Substitutions in a minibinder directed at a Microbulbifer aminopeptidase

The target is an aminopeptidase from Microbulbifer, possibly a single domain of it: MSLKKDKQKVLGEIFDDERIAGFLEGDAPEGFNREFFLLERAYRGMKAENFETFVRLFKQQGLDLNSQSPEGQTLLARISEHQQSSDYAEILKNAGAQ

The starting design is an 86-residue minibinder: SLLNRLRVKVRIDKNLNVSITPEFPKGASKAKRAAVRRLLLEVAEELVSVGQDEETIKQRLNAVADEEFPNAEVTLEVEQEGGEQQ

Predicted complex (target, then binder):
């Protein structure tokens, strides 16, 4: 039986581990630490449940959660003051970030 | 500036192209406005490219806006083209 399909406009609603692992690909802009760039991009580009999975995969590839921004801050240090990001900060802390 | 508001309208068209129309607080410098406009667009394009739903897009963009303008009241709207507006 055919169903209604006049609601969804944004593709890829299912966010499985393979999609999350895709955030580990790509180049950083010139002058950026690639590991920090990927970590920050994932932080900004997914909800907290997906970020938790990403952090696990990030560590599994041997990437450094304490990589630093151009300003010398880890992602955890940068977001620790933002109430809207408390779940993300907790995920980073539980994974051993500083 | 007495206008302590950041208003952001985000449109996502049928081809998933993103456009952003921010209205910055009057005290924001030219350089800050340009940088934040670019950042919001880049983040929105990433969220769309990976298929996040509209609620998540709005949530993450609000977080970015709050990080960049912590003293402003942020109003951010996301509109996905595909509905009929009369």
């Amino acid at each position: 039986m055919s169903l209604k399909k006049d609601k969804q406009k944004v593709l890829g609603e299912i966010f499985d581990d393979e999609r999350i692992a895709g955030f580990l690909e790509g180049d950083a802009p010139e002058g950026f630490n690639r590991e920090f760039f990927l970590l920050e991009r994932a932080y900004r580009g997914m909800k907290a449940e997906n970020f938790e999975t990403f952090v696990r995969l990030f560590k599994q590839q041997g990437l450094d959660l304490n990589s630093q921004s151009p300003e010398g801050q880890t992602l955890l240090a940068r977001i620790s003051e933002h109430q809207q990001s408390s779940d993300y900060a907790e995920i980073l802390k539980n994974a051993g970030a500083q | 500036s007495l206008l302590n508001r950041l208003r952001v309208k985000v449109r996502i068209d049928k081809n998933l192209n993103v456009s952003i129309t921010p209205e910055f607080p009057k005290g924001a410098s030219k350089a800050k406005r340009a940088a934040v406009r670019r950042l919001l667009l880049e983040v929105a394009e990433e969220l769309v490219s990976v298929g996040q739903d509209e609620e998540t897009i709005k949530q993450r963009l609000n977080a970015v806006a709050d990080e960049e303008f912590p003293n402003a009241e942020v109003t951010l709207e996301v509109e996905q083209e595909g509905g009929e507006q009369q």

All structures and binding outcomes here are computed predictions, with no measurements behind them.

Round 1 makes R60→V in the binder's second helix, where the arginine hydrogen-bonds to the backbone of target Y43 and to target Y88, against which it also rests. Predicted affinity goes down. The variant cannot be placed reliably on the target, probably because valine has neither the reach nor the side-chain donors to make these bonds.

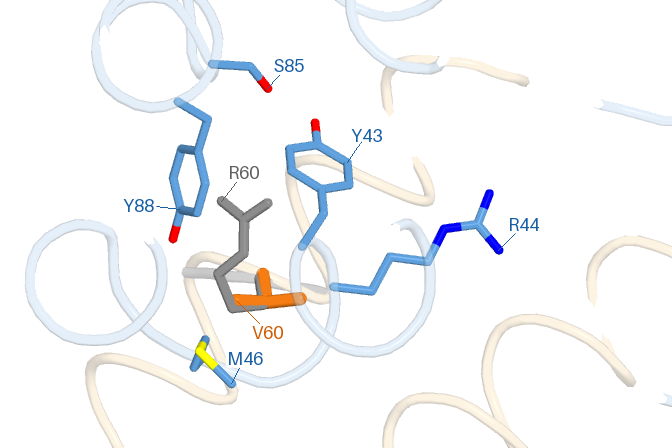
R60→V overlaid on the parent pose, with the old side chain in gray, the new one in orange, and target Y43, R44, M46, S85 and Y88 in blue. The close-ups each come from a single predicted structure, whose polar contacts are dashed; the text follows the consensus of the predictions, so the two can differ.

Round 2 makes T56→D in the same helix, replacing a threonine that lies against target K47. When this substitution is modeled, the complex is destabilized. No dependable binding geometry emerges. Although aspartate could in principle pair with lysine, threonine may be more useful for its contact with the lysine's hydrocarbon stem.

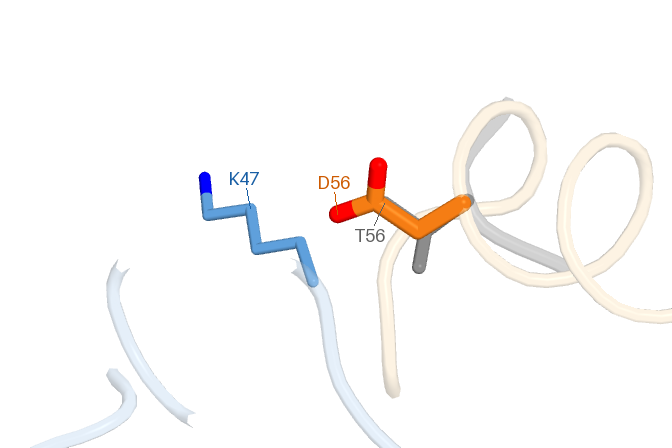
T56→D overlaid on the parent pose, beside target K47.

Round 3 combines E46→Q, R60→V and D66→F. In the parent sequence, binder E46 touches target F23 and R41, R60 bonds to target Y43 and Y88, and D66 bonds to target Q84. With these three, the binder is predicted to end up binding worse. Its placement is uncertain, and since R60→V is unfavorable alone, the other two substitutions cannot be judged.

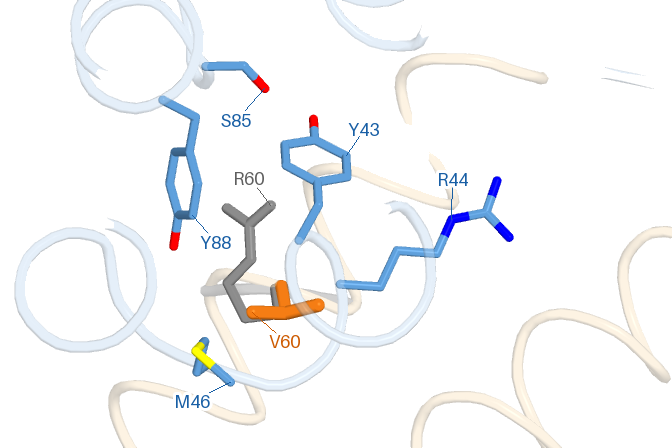
R60→V from the triple variant, overlaid on the parent pose near target Y43, R44, M46, S85 and Y88.

Round 4 introduces L3→P in the binder's N-terminal loop, with K30→E and S49→R in its first helix. None of the old residues contacts the target consistently. The variant shows far better predicted binding and becomes the parent sequence. P3 and E30 still make no lasting contact, R49 sits near the similarly charged target R41, and binder N62 gains a hydrogen bond to target Q84. These contacts do not readily explain so large a gain, and no single substitution can be credited.

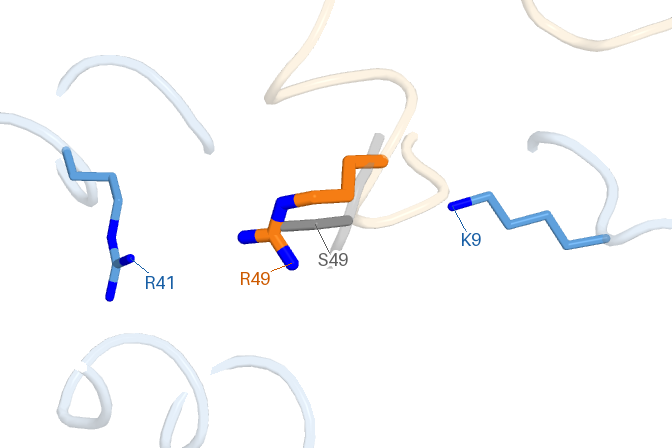
S49→R with target K9 and R41.

Round 5 combines L16→G, R49→G and V50→A. Binder L16, in the second strand, touches target K9 and L11, while R49 lies near target R41. Binder V50 rests against target F15 and F23 and bonds through its backbone to target R19. The computed verdict is that the set strongly destabilizes binding. No clear bound arrangement is found. Trimming two hydrophobic side chains plausibly removes buried surface, and the glycines may also loosen the fold.

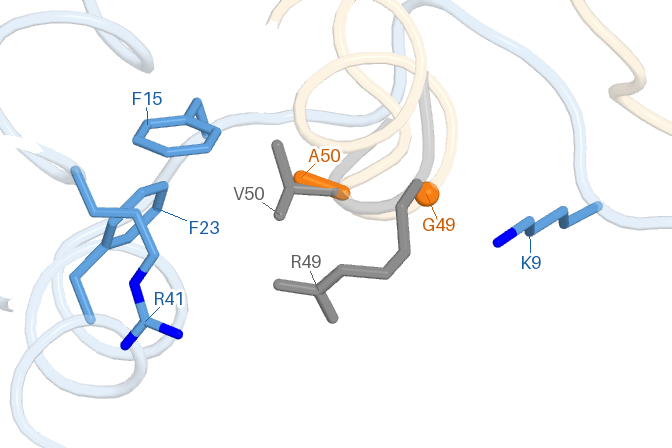
V50→A and R49→G overlaid on the parent pose, with target K9, F15, F23 and R41.

Round 6 makes E46→R in the binder's first helix, where the glutamate now only grazes target R41. Predicted affinity drops sharply. The arginine reaches target F23 and R41 but brings its positive charge close to the latter. Repulsion is a likely cause, perhaps compounded by binder R49, which is already near the same target residue.

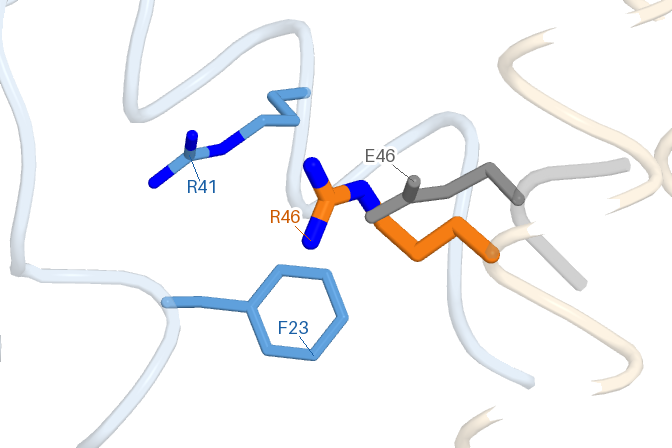
E46→R with target F23 and R41.

Round 7 combines R5→L, N62→Q and A63→I. Binder R5 is a loop residue without a regular partner on the target; in the second helix, N62 hydrogen-bonds to target Q84 and A63 brushes it. When the three are modeled, the complex is greatly destabilized. The binding geometry is unresolved. Larger side chains may crowd target Q84, although the individual effects cannot be separated.

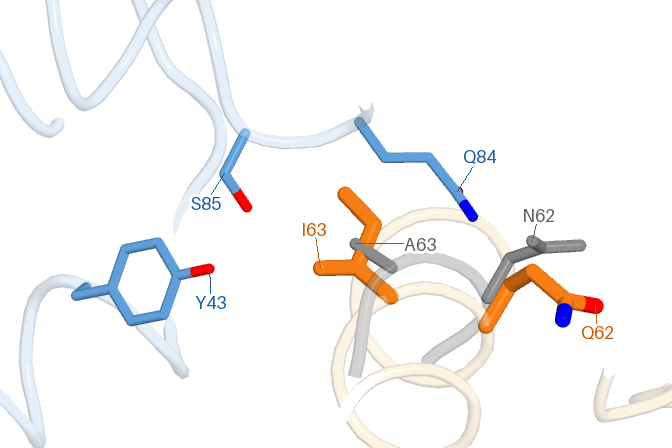
A63→I and N62→Q with target Y43, Q84 and S85.

Round 8 makes E46→M, replacing the binder glutamate that lightly contacts target R41. With this substitution, the binder is expected to bind better, and the variant becomes the parent sequence. The methionine lies against target F23, R44 and G45. A flexible, uncharged side chain probably suits this site because it can cover the aromatic ring and the arginine stem without the repulsion inferred for E46→R.

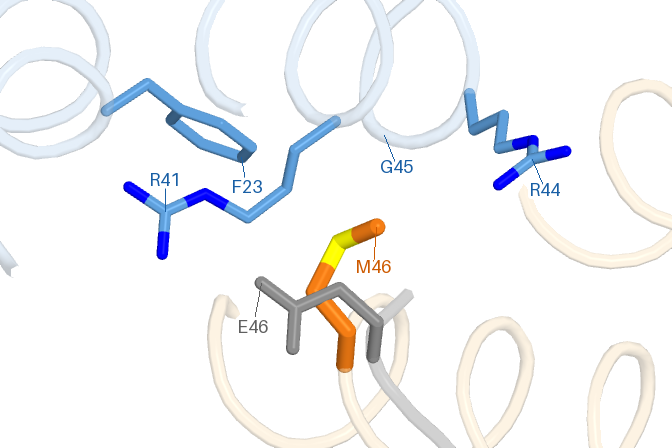
E46→M with target F23, R41, R44 and G45.

Round 9 makes D53→S in the loop between the binder's helices, where the aspartate has only marginal contact with target G12. The variant shows far poorer predicted binding. It has no well-defined position on the target, and so slight a contact does not explain the loss. The aspartate may instead help shape the loop or the start of the second helix.

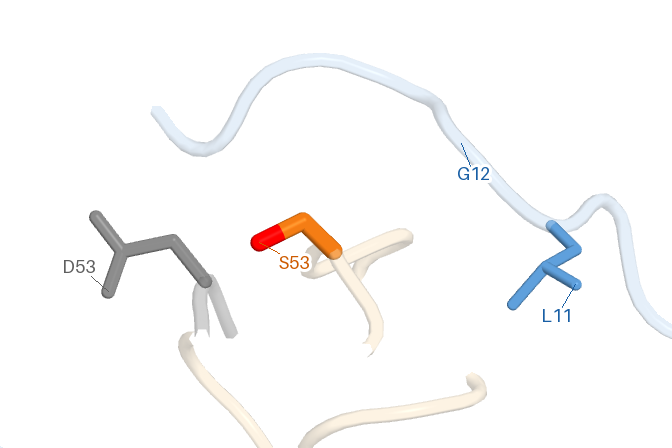
D53→S with target L11 and G12.

Round 10 applies R60→V to the current parent sequence. Here binder R60 hydrogen-bonds to target Y88 and the Y43 backbone, and lies against target R44, M46 and Y88. The substitution is predicted to be strongly destabilizing for binding. As in round 1, no reliable complex is obtained, suggesting that the substitutions carried forward do not relieve the dependence on this long, polar side chain.

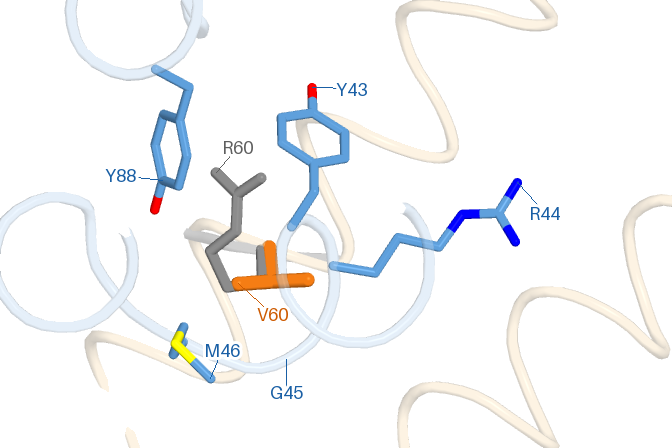
R60→V overlaid on the parent pose, with target Y43, R44, G45, M46 and Y88.

Round 11 combines M46→H, G51→L and Q52→Y. Binder M46 contacts target F23, R44 and G45, and G51 forms backbone-to-backbone hydrogen bonds with target G12 and E13. Binder Q52 pairs its backbone with target G12, touches target F15 and bonds to the backbone of target G45. Computed affinity falls steeply. The new contacts are uncertain. Bulky residues may disrupt the loop's backbone pairing, and histidine may be a poor substitute for methionine's nonpolar surface.

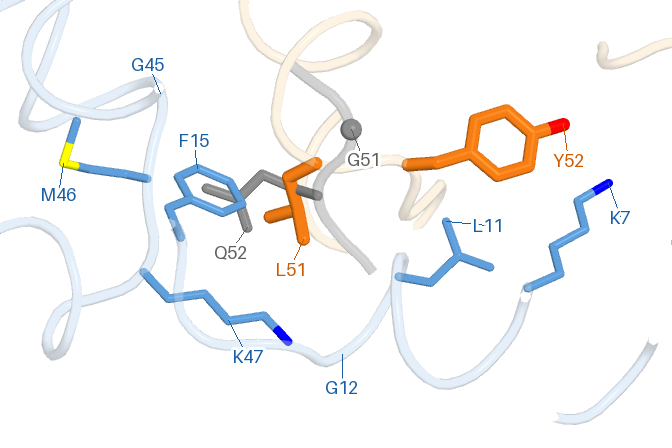
Q52→Y and G51→L with target K7, L11, G12, F15, G45, M46 and K47.

Round 12 makes D53→G, removing the binder side chain at a position that just reaches target G12. When this is modeled, the complex is severely destabilized. No trustworthy placement results. Together with D53→S, this is consistent with a structural role for the aspartate that small, neutral residues cannot fill.

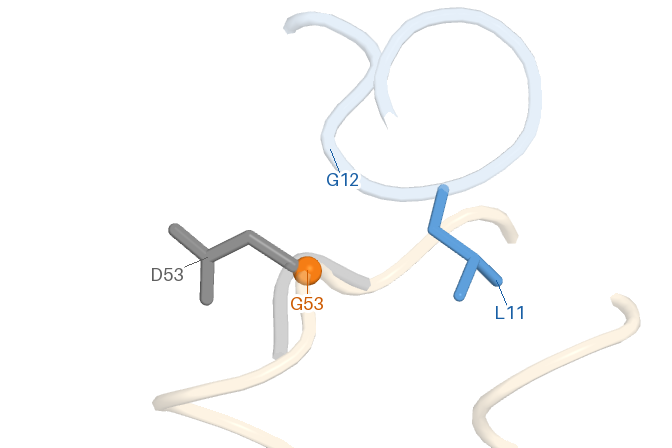
D53→G overlaid on the parent pose, with target L11 and G12.

Round 13 combines G51→W, I57→Y and Q80→Y. Binder G51 pairs with the backbone of target G12 and E13, I57 in the second helix touches target L11, and Q80 has no persistent contact. With these aromatic residues, the binder ends up binding far worse in the prediction. Its orientation is undetermined. Large rings at 51 and 57 may not fit where the chains approach closely, but neither is tested alone.

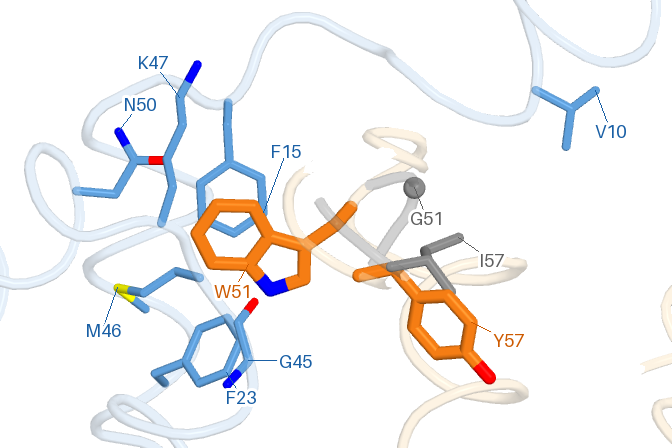
G51→W and I57→Y overlaid on the parent pose, with target V10, F15, F23, G45, M46, K47 and N50.

Round 14 combines D13→Y, N62→Q and V78→G. Binder D13, in the first strand, has no stable contact, N62 now only skims target Q84, and V78, in the third strand, sits against target L11. The variant shows much poorer computed binding. No convincing bound structure emerges. Glycine at 78 could uncover target L11 and weaken the strand, though the other substitutions may contribute.

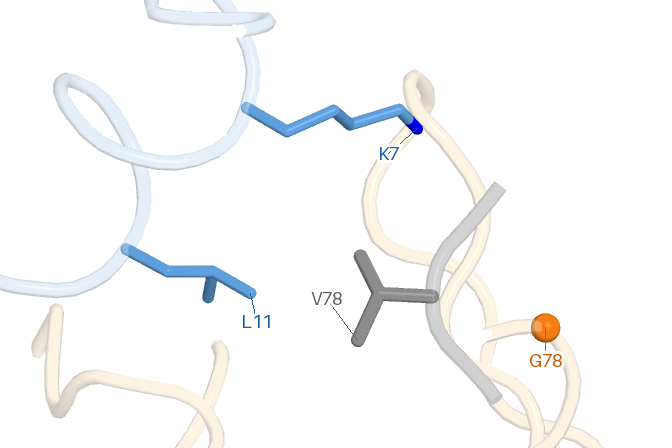
V78→G overlaid on the parent pose, with target K7 and L11.

Round 15 makes Q52→F alone, replacing the binder glutamine that touches target F15 and bonds to the backbones of target G12 and G45. The modeled verdict is a large destabilization of binding. The phenylalanine's contacts cannot be established. A ring might seem suited to target F15, but it offers no side-chain hydrogen bond to target G45 and may be too bulky for the site.

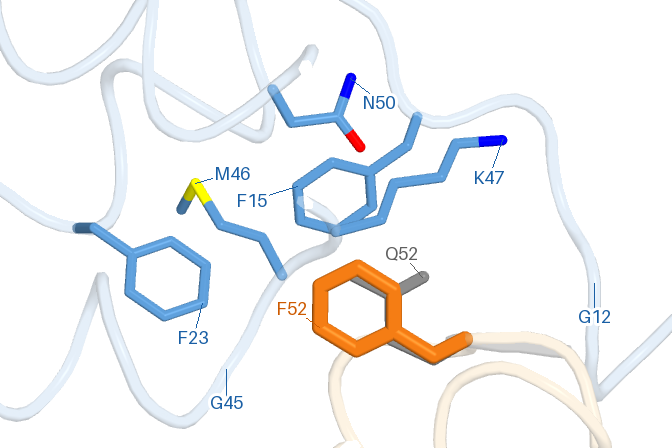
Q52→F overlaid on the parent pose, with target G12, F15, F23, G45, M46, K47 and N50.

Round 16 combines V50→Q, Q52→T and V78→M. Binder V50 engages target F15, F23 and R19, Q52 engages target G12, F15 and G45, and V78 touches target L11. Predicted affinity is down. The binder adopts a different pose, in which Q50 lies against target F15 and M46 and hydrogen-bonds to target N50 and the backbones of target G45 and K47. Binder T52 and M78 hold no consistent contacts, so the new bonds apparently do not make up for the interactions lost.

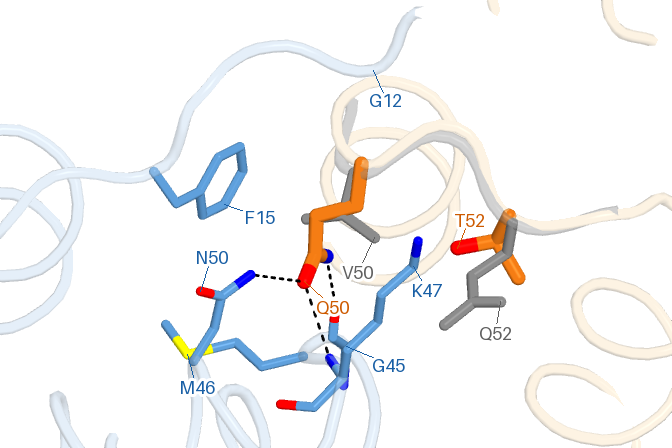
V50→Q and Q52→T, with the parent binder overlaid on the new pose, near target G12, F15, G45, M46, K47 and N50.

Round 17 makes D53→Y at the binder loop position that lightly touches target G12. When the tyrosine is modeled, the complex is strongly destabilized. Its geometry is again uncertain. A large residue fares as poorly as two small ones, which points to a property of aspartate itself, possibly its charge or its ability to cap a helix.

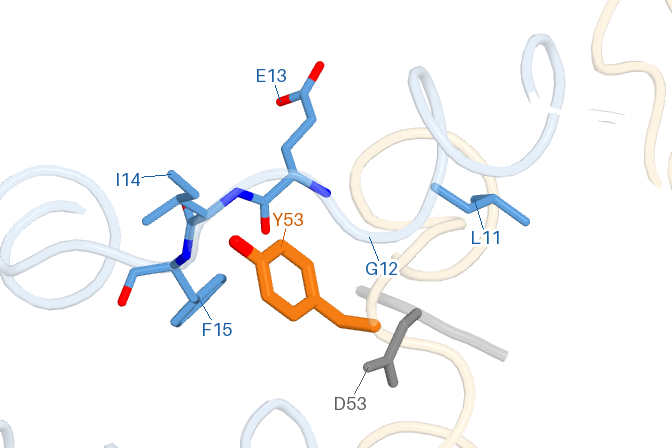
D53→Y overlaid on the parent pose, with target L11, G12, E13, I14 and F15.

The best design overall is the round 8 variant, carrying L3→P, K30→E, E46→M and S49→R. It is predicted to bind far better than the starting design, with a confidently modeled interface. Its sequence is: SLPNRLRVKVRIDKNLNVSITPEFPKGASEAKRAAVRRLLLEVAEMLVRVGQDEETIKQRLNAVADEEFPNAEVTLEVEQEGGEQQ

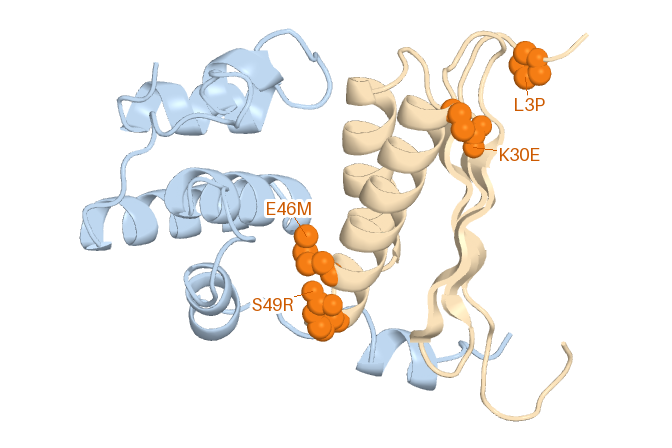
The whole final complex, with the target in pale blue, the binder in pale orange and the side chains that differ from the start as orange spheres.

The predictions favor a binder that covers two areas of this target with nonpolar side chains. On the binder's first helix, V43, M46, L47 and V50 meet the surface formed by target F15, F23, R44 and G45. Position 46 provides the clearest evidence, with methionine preferred to glutamate and arginine strongly disfavored. Binder I12, L16, V48, I57 and V78 surround target L11. Aliphatic residues appear to suit this cluster, although 16, 57 and 78 are varied only alongside other positions, and 12 and 48 are untested.

The favored designs also retain two groups of hydrogen bonds. In the loop between the binder's helices, G51 and Q52 bond to the target backbone at G12, E13 and G45, and D53 outperforms every replacement tried despite little direct contact. On the second helix, binder R60 reaches target Y43 and Y88, and E67 also bonds to target Y43. Binder P3, E30 and R49 are best kept together, since their predicted benefit is seen only as a group. The changes to avoid are a positive charge at binder position 46, aspartate at 56, a short nonpolar residue at 60, bulky residues in the 51–53 loop and, less certainly, the trimming of side chains that cover target L11, F15 and F23.